# A nanobody against the acidic loop of a rhodanese domain

Carboxylates are well solvated, and a binder that takes them out of water must offer charges or hydrogen bonds in return. That was the problem posed by a rhodanese domain-containing protein from Bacteroidota, whose site centered on a loop mixing acidic and nonpolar residues. All structures here were modeled, and every effect on binding is a prediction drawn from them.

Target: MNHNPSHHSNSPDITAAELHERLKAGEKLSIIDVREPIEFHTHNVGGENIPLGKLTQEPDELPFDEGEEIILICQAGLRSRTAQQILQQNGYTHTRNLKGGLLALRRLGG

Starting nanobody: EVQLVESGGGVVQPGGSLRLSCVASRITVSLAIMAWYRQTPGNQRDWLATIRRRGIIRYADSVKGRFTVSRDNAKNTVYLQMNSLRPEDTALYYCRDLRGDYWGQGTLVTVSS

Backbone model:
């Protein structure tokens, strides 16, 4: 078990607390928001909006390298878990799902 | 500003070959994720191929085996070699920087007898 509290983790989930602190610090993050465009345009935290259906159809058009940390976001964390499985099946080895989605992040003021 | 300039398009007979070039400025192609697309009138741009930073290349099924992507880092250029061309390959061809979402203006390929 490898754990380093001063560095990012390889765990399959990222907590809202970790993401909030990294966004507040101005860290450049590779984020995929898998919600539909109207949801994204209403409110988002940046990144690329790639709806789950499009991600399933076109995984070869992603603007990310396979080993890059990719943070997957949706409203509650369920659609983004499906996206994570799709990306892992397509060779993206460092994917992290936002646990509790944007709902959890909003409760932290983010 | 990032600029992508496609060239090498033209008119060719079915079965022929063309090599397209995409010359980049203000980005380094070896550090970019570059892709080729094509568009016929009235349709969305269709993805053809992606070359990633480490040189991994993926192709759409419609062009696999006929089209080849390469890059020349010294010339900051990405190429699309198109062989065994068919009339349905007639289109405006674009290169794209996926990460920055920059597009070139396109180069026209016409495959006609």
């Amino acid at each position: 078990m490898n754990h380093n509290p001063s560095h990012h983790s390889n765990s399959p989930d990222i907590t809202a607390a970790e993401l909030h602190e990294r966004l507040k610090a101005g860290e450049k993050l590779s984020i995929i928001d898998v919600r539909e465009p109207i949801e994204f345009h209403t409110h988002n935290v940046g990144g690329e909006n790639i709806p789950l259906g499009k991600l399933t159809q076109e995984p070869d058009e992603l603007p990310f390298d396979e080993g890059e940390e990719i943070i997957l976001i949706c409203q509650a964390g369920l659609r983004s878990r499906t996206a994570q499985q799709i990306l892992q099946q397509n060779g993206y080895t460092h994917t992290r799902n936002l646990k509790g989605g944007l709902l959890a992040l909003r409760r932290l003021g983010g | 500003e990032v600029q992508l300039v496609e060239s090498g398009g033209g008119v060719v007979q079915p079965g022929g070959s063309l090599r397209l070039s995409c010359v980049a400025s203000r980005i380094t192609v070896s550090l970019a994720i570059m892709a080729w697309y094509r568009q016929t009138p009235g349709n969305q741009r269709d993805w053809l191929a992606t070359i990633r930073r480490r040189g991994i290349i993926r192709y759409a099924d419609s062009v696999k085996g006929r089209f080849t992507v390469s890059r020349d880092n010294a010339k900051n250029t990405v190429y699309l070699q198109m062989n065994s061309l068919r009339p349905e390959d007639t289109a405006l061809y674009y290169c794209r920087d996926l990460r920055g979402d920059y597009w070139g203006q396109g180069t026209l390929v016409t495959v006609s007898s």

Numbering runs sequentially along each chain, without an antibody scheme. Each step made replacements in the incumbent, the best nanobody so far.

At the start, the nanobody's Arg52 hydrogen-bonded to the backbone of target Asp60, Leu62 and Phe64 and to Tyr92, and paired with Glu66. Framework residues Tyr37 and Trp47 lay against target Glu61.

## CDR1 and the CDR2 face

In step 1, Ile33Ala with Arg53Leu underperformed the incumbent in predicted binding. Ile33 had rested on target Pro63 and Phe64, and Arg53 had formed a salt bridge with target Asp65. The variant could not be placed reliably, and either the lost bulk or the lost charge could have been responsible.

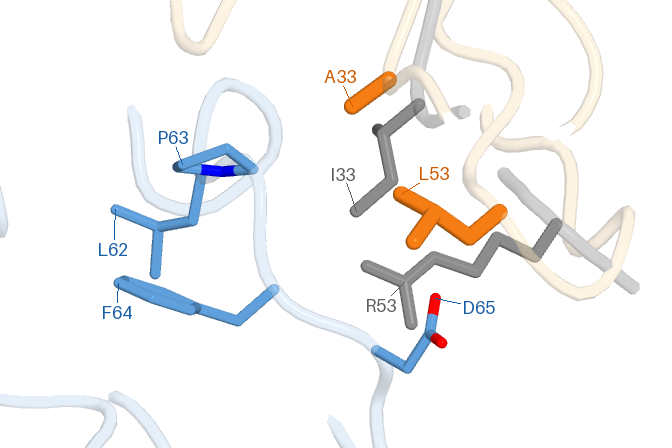
Ile33Ala and Arg53Leu near target Pro63, Phe64 and Asp65, with old side chains gray, new ones orange and target residues blue. Only one of the repeated predictions is pictured each time, with dashes for its possible hydrogen bonds; a bond that most other predictions lack is treated as absent in the text.

In step 2, Leu31Glu raised predicted binding and was carried forward. Neither side chain at this CDR1 position touched the target consistently, so the contacts did not explain the gain.

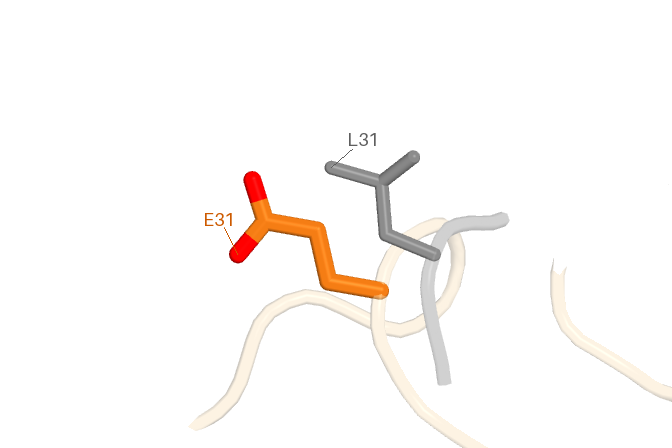
Leu31Glu, with no target residue close enough to be drawn.

For this binder, Arg52Lys in step 3 was computed to be roughly binding-neutral, and arginine stayed. Lysine kept the hydrogen bonds to target Phe64 and Tyr92 and gave up those to Asp60 and Leu62. It also made a salt bridge with target Glu66, which arginine lacked in the incumbent's model, perhaps balancing the loss.

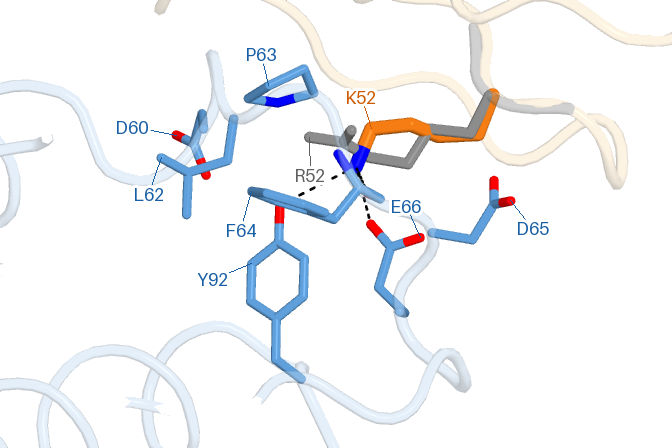
Arg52Lys among target Asp60, Leu62, Phe64, Glu66 and Tyr92.

Arg99Lys, step 4, seemed to leave predicted affinity intact and was not adopted. This CDR3 arginine had hydrogen-bonded to the backbone of target Pro63, whereas lysine simply lay against that residue. Another long cation apparently served about as well.

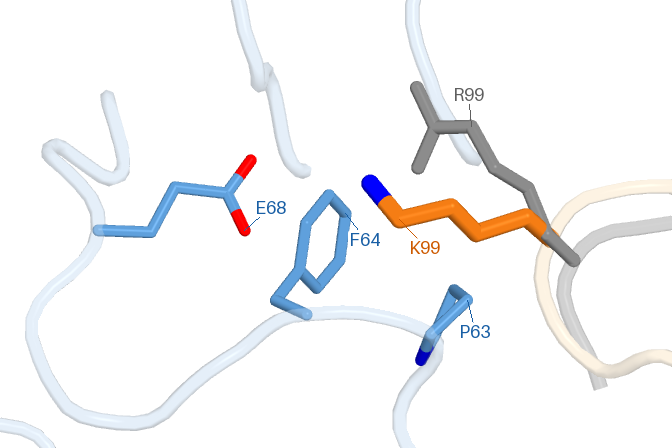
Arg99Lys beside target Pro63, Phe64 and Glu68.

Against the incumbent, the Thr50Trp and Arg53Lys variant of step 5 lost heavily on predicted affinity. Thr50 had hydrogen-bonded to the backbone of target Asp60, while Arg53 had paired with target Asp65 and Glu68. No dependable pose emerged. Crowding by the indole was plausible, but could not be separated from the change at 53.

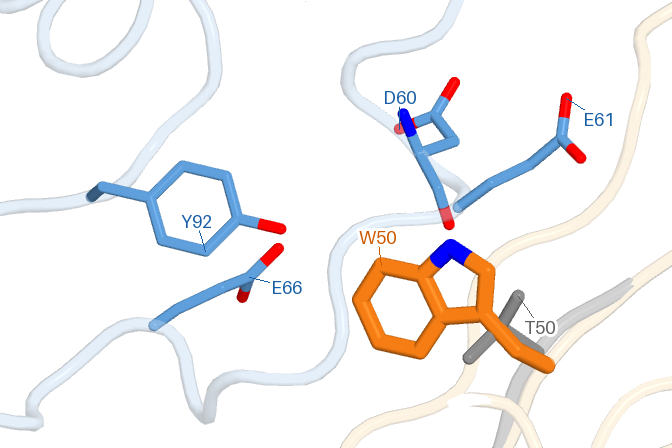
Thr50Trp, laid onto the earlier design's pose, near target Asp60, Glu61, Glu66 and Tyr92.

In step 6, Ile57Lys underperformed the incumbent in the prediction. Neither residue held a contact with the target, although the nanobody's Leu98 slipped off target Pro63 and its Ile56 settled on Glu66. The cause was unclear, but added positive charge was evidently not sufficient.

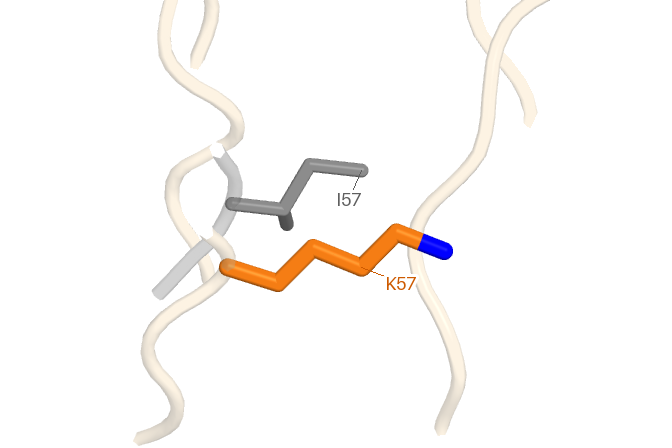
Ile57Lys, with no target residue close enough to be drawn.

In step 7, Arg52Trp sharply lowered predicted binding. Arginine's hydrogen bonds to the target loop's backbone and Tyr92 gave way to a complex too uncertain to interpret. A rigid, uncharged ring probably could not stand in for a flexible cation among those oxygens.

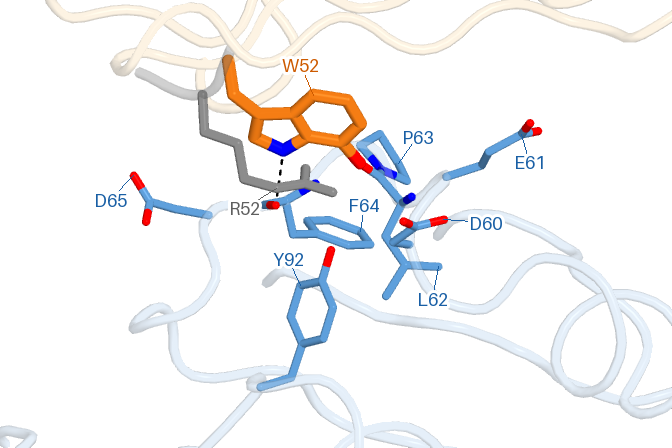
Arg52Trp among target Asp60, Leu62, Phe64 and Tyr92.

## The periphery and the middle of the loop

For this binder, Glu31Leu with Asp101Asn in step 8 was predicted to hinder binding. Neither position had a lasting target contact before or after. Undoing step 2 may have been enough, leaving the effect of Asn101 in CDR3 unknown.

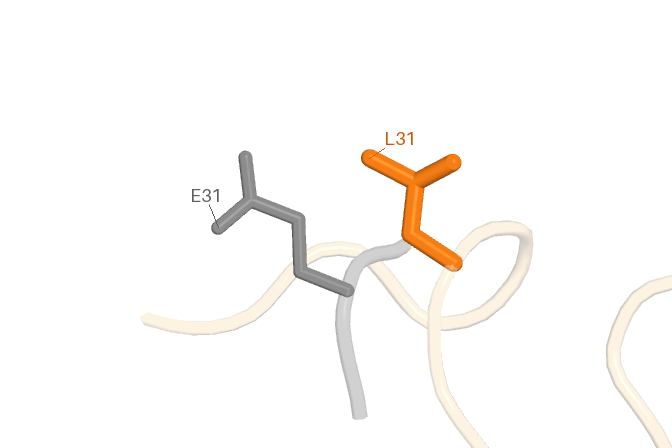
Glu31Leu, with no target residue close enough to be drawn.

Arg58Ser with Leu98Gly, step 9, seemed to diminish predicted affinity greatly. Arg58 in CDR2 had bridged target Asp60 and Glu66, and Leu98 in CDR3 had covered target Glu61 and Pro63. With charge and nonpolar surface removed together, the model found no convincing arrangement.

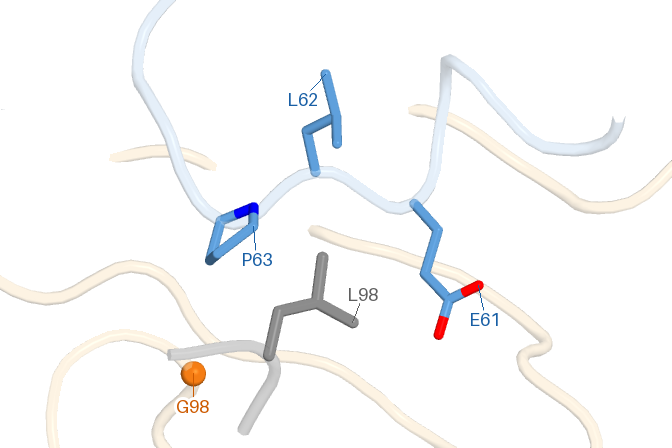
Leu98Gly beside target Glu61, Leu62 and Pro63.

Against the incumbent, the Arg52Thr and Arg58Asn variant of step 10 lost by a wide margin on computed affinity. The arginines had engaged the target's loop backbone and its Asp60 and Glu66 carboxylates. Their short, neutral successors probably lacked both reach and charge, and the pose was unresolved.

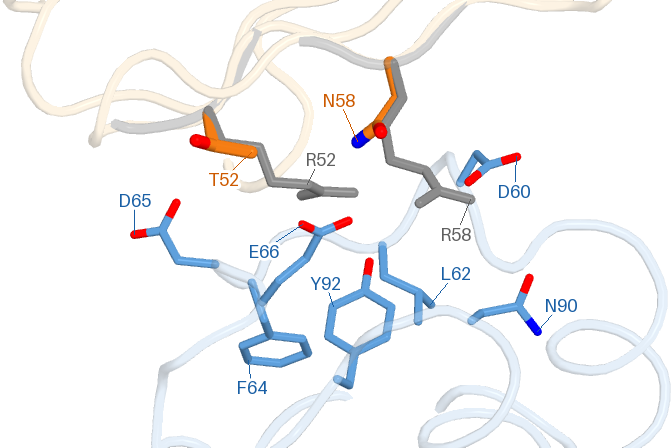
Arg52Thr and Arg58Asn, laid onto the earlier design's pose, near target Asp60, Phe64, Glu66 and Tyr92.

In step 11, Ile33His with Arg52Lys outperformed the incumbent in predicted binding, and both were kept. Histidine preserved isoleucine's contact with target Pro63 and Phe64, reached Asp65 and added a hydrogen bond to the Pro63 backbone. Lys52 held target Phe64 and Tyr92, while the nanobody's Arg54 engaged Asp65 and its Arg99 paired with Glu48. Since Lys52 alone had tied, the gain probably came from histidine or from the combination.

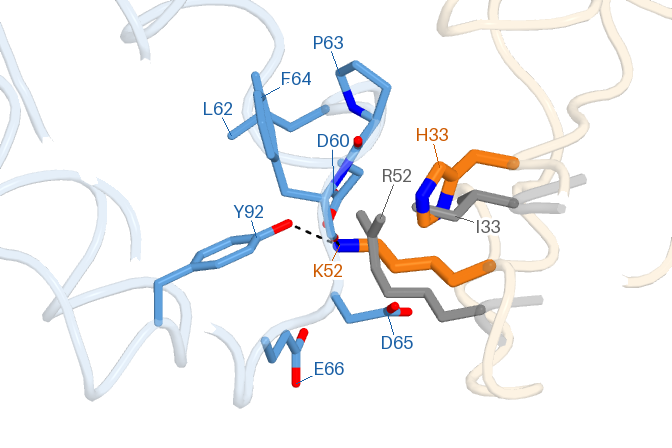
Ile33His and Arg52Lys near target Pro63, Phe64, Asp65 and Tyr92.

In step 12, Leu98Lys lowered predicted binding steeply. Leucine had lain against target Glu61, and the lysine variant had no trustworthy pose. Despite the neighboring acid, this spot may have been too enclosed for an ammonium group.

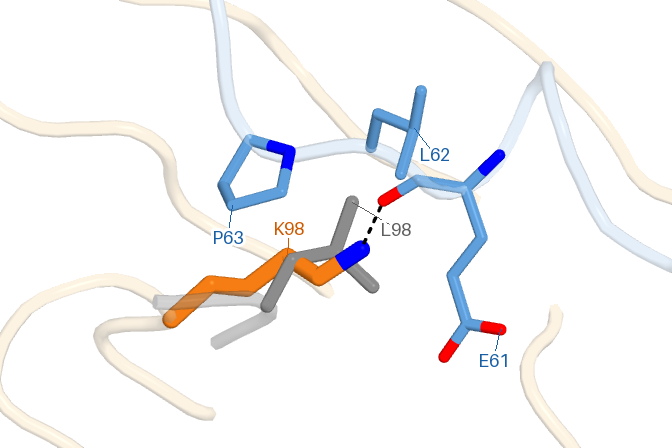
Leu98Lys beside target Glu61, Leu62 and Pro63.

## The CDR2 and CDR3 flanks

For this binder, Ile56Ser in step 13 was predicted to help binding greatly, and it joined the incumbent. Isoleucine had only grazed target Glu66, whereas serine hydrogen-bonded to it. A small hydroxyl likely suited the carboxylate better than a hydrocarbon branch. The nanobody's Lys52 also settled against Glu66, and its Arg58 against target Tyr92.

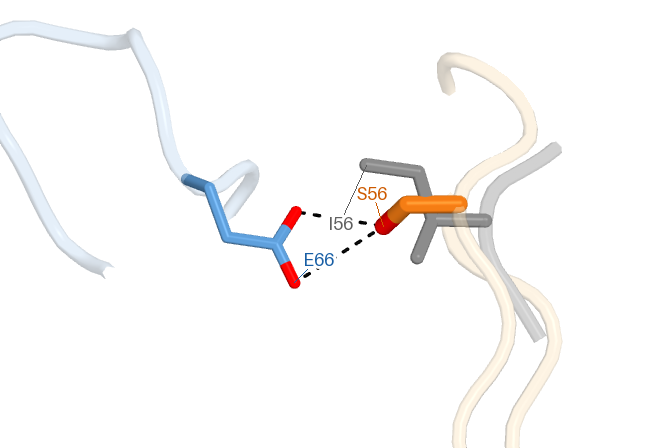
Ile56Ser beside target Glu66.

Arg99Phe, step 14, seemed to diminish modeled affinity severely. Phenylalanine still touched target Glu48 and Pro63, but lost arginine's salt bridge to the former and hydrogen bond to the latter's backbone. Together with the earlier lysine result, this suggested that charge mattered more than bulk.

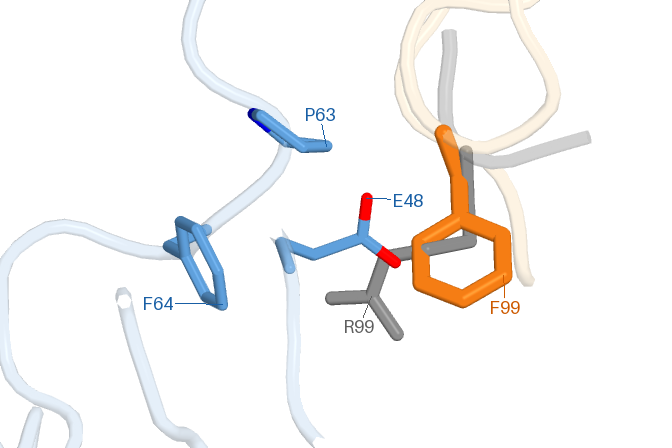
Arg99Phe near target Glu48, Pro63 and Phe64.

Against the incumbent, the Leu98His variant of step 15 roughly tied on predicted affinity, so leucine remained. Contact moved from target Glu61 to Pro63. The nanobody's Lys52 gained a salt bridge with target Glu66, but its Arg96 lost one with Glu61 and its Thr50 released Asp60. These shifts may have canceled out.

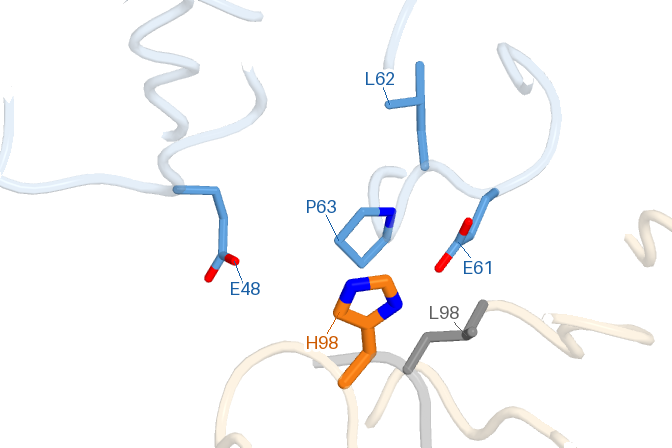
Leu98His near target Glu48, Glu61, Leu62 and Pro63.

In step 16, Lys52Arg underperformed the incumbent in computed binding. Arginine added a hydrogen bond to the backbone of target Asp60 and a salt bridge with Glu66, yet the nanobody's Arg58 stopped lying against target Asp60 and Tyr92. As the two residues had tied in step 3, the preference for lysine probably depended on the altered surroundings.

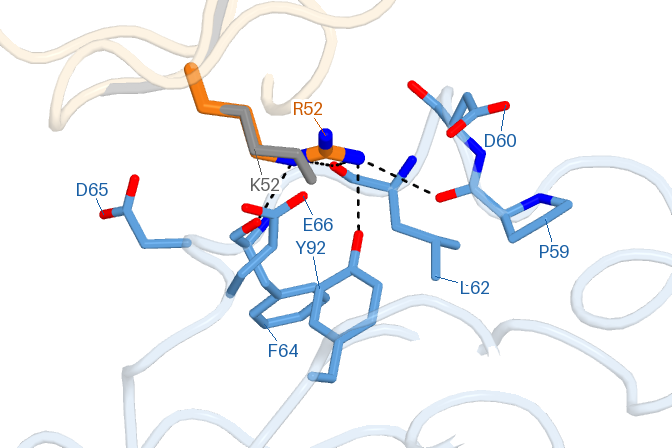
Lys52Arg among target Asp60, Leu62, Phe64, Glu66 and Tyr92.

In step 17, Arg58Asn lowered predicted binding. Arginine had paired with target Asp60 and Glu66, leaned on Tyr92 and hydrogen-bonded to the Asn90 backbone. Asparagine merely brushed the acids, presumably being too short and uncharged, and a new salt bridge from the nanobody's Lys52 to Glu66 did not make up for it.

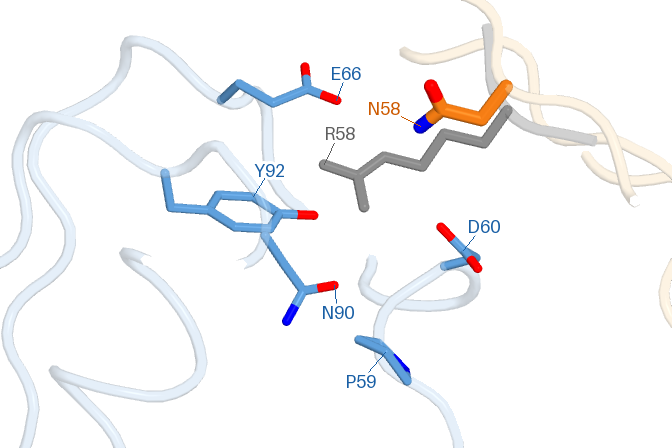
Arg58Asn near target Asp60, Glu66, Asn90 and Tyr92.

For this binder, Lys52Asn with Arg99Ala in step 18 was predicted to hinder binding badly. Asn52 hydrogen-bonded to target Glu66 but abandoned the loop backbone and Tyr92, while Ala99 scarcely reached target Glu48 and Pro63. Both positions lost a cation, and their shares of the loss could not be separated.

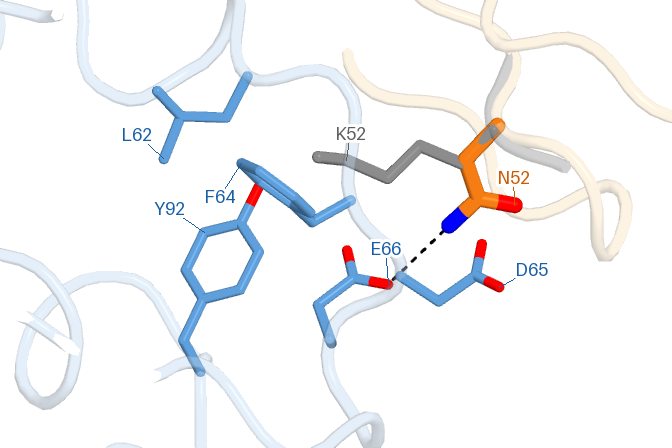
Lys52Asn near target Leu62, Phe64, Glu66 and Tyr92.

## The whole interface

The best design was the incumbent from step 13, carrying Leu31Glu, Ile33His, Arg52Lys and Ile56Ser. Its interface was modeled with confidence, and its predicted binding was far better than the starting nanobody's.

Final nanobody: EVQLVESGGGVVQPGGSLRLSCVASRITVSEAHMAWYRQTPGNQRDWLATIKRRGSIRYADSVKGRFTVSRDNAKNTVYLQMNSLRPEDTALYYCRDLRGDYWGQGTLVTVSS

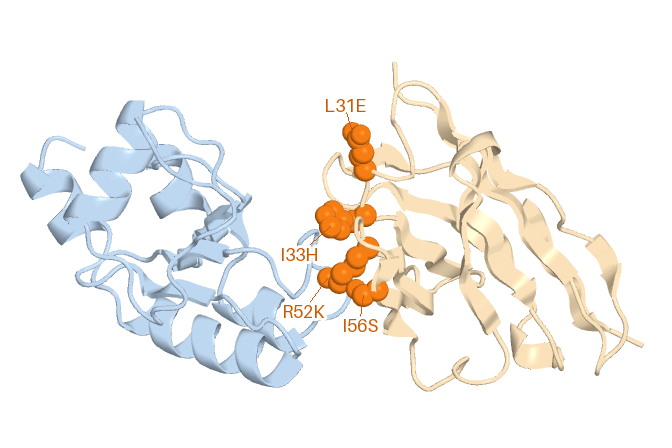
The final complex, with the target pale blue, the nanobody pale orange and side chains that differ from the start as orange spheres.

The predictions favored long cations at specific nanobody positions: lysine at 52 for the target's loop backbone and Tyr92, arginine at 58 between Asp60 and Glu66, and arginine, or possibly lysine, at 99 near Glu48 and Pro63. They also favored serine at 56 facing Glu66, histidine at 33 over Pro63 and Phe64 when paired with Lys52, and leucine or histidine at 98. Glutamate at 31 was preferred for reasons unseen. Tyr37, Trp47, Thr50, Arg53, Arg54 and Arg96 completed the binder's face but were never varied alone.

The predictions disfavored aromatic rings at 52 and 99, short neutral side chains in place of the interface cations, and lysine at 57 or 98. Positive charge appeared useful where it had room and could reach a particular carboxylate or backbone oxygen.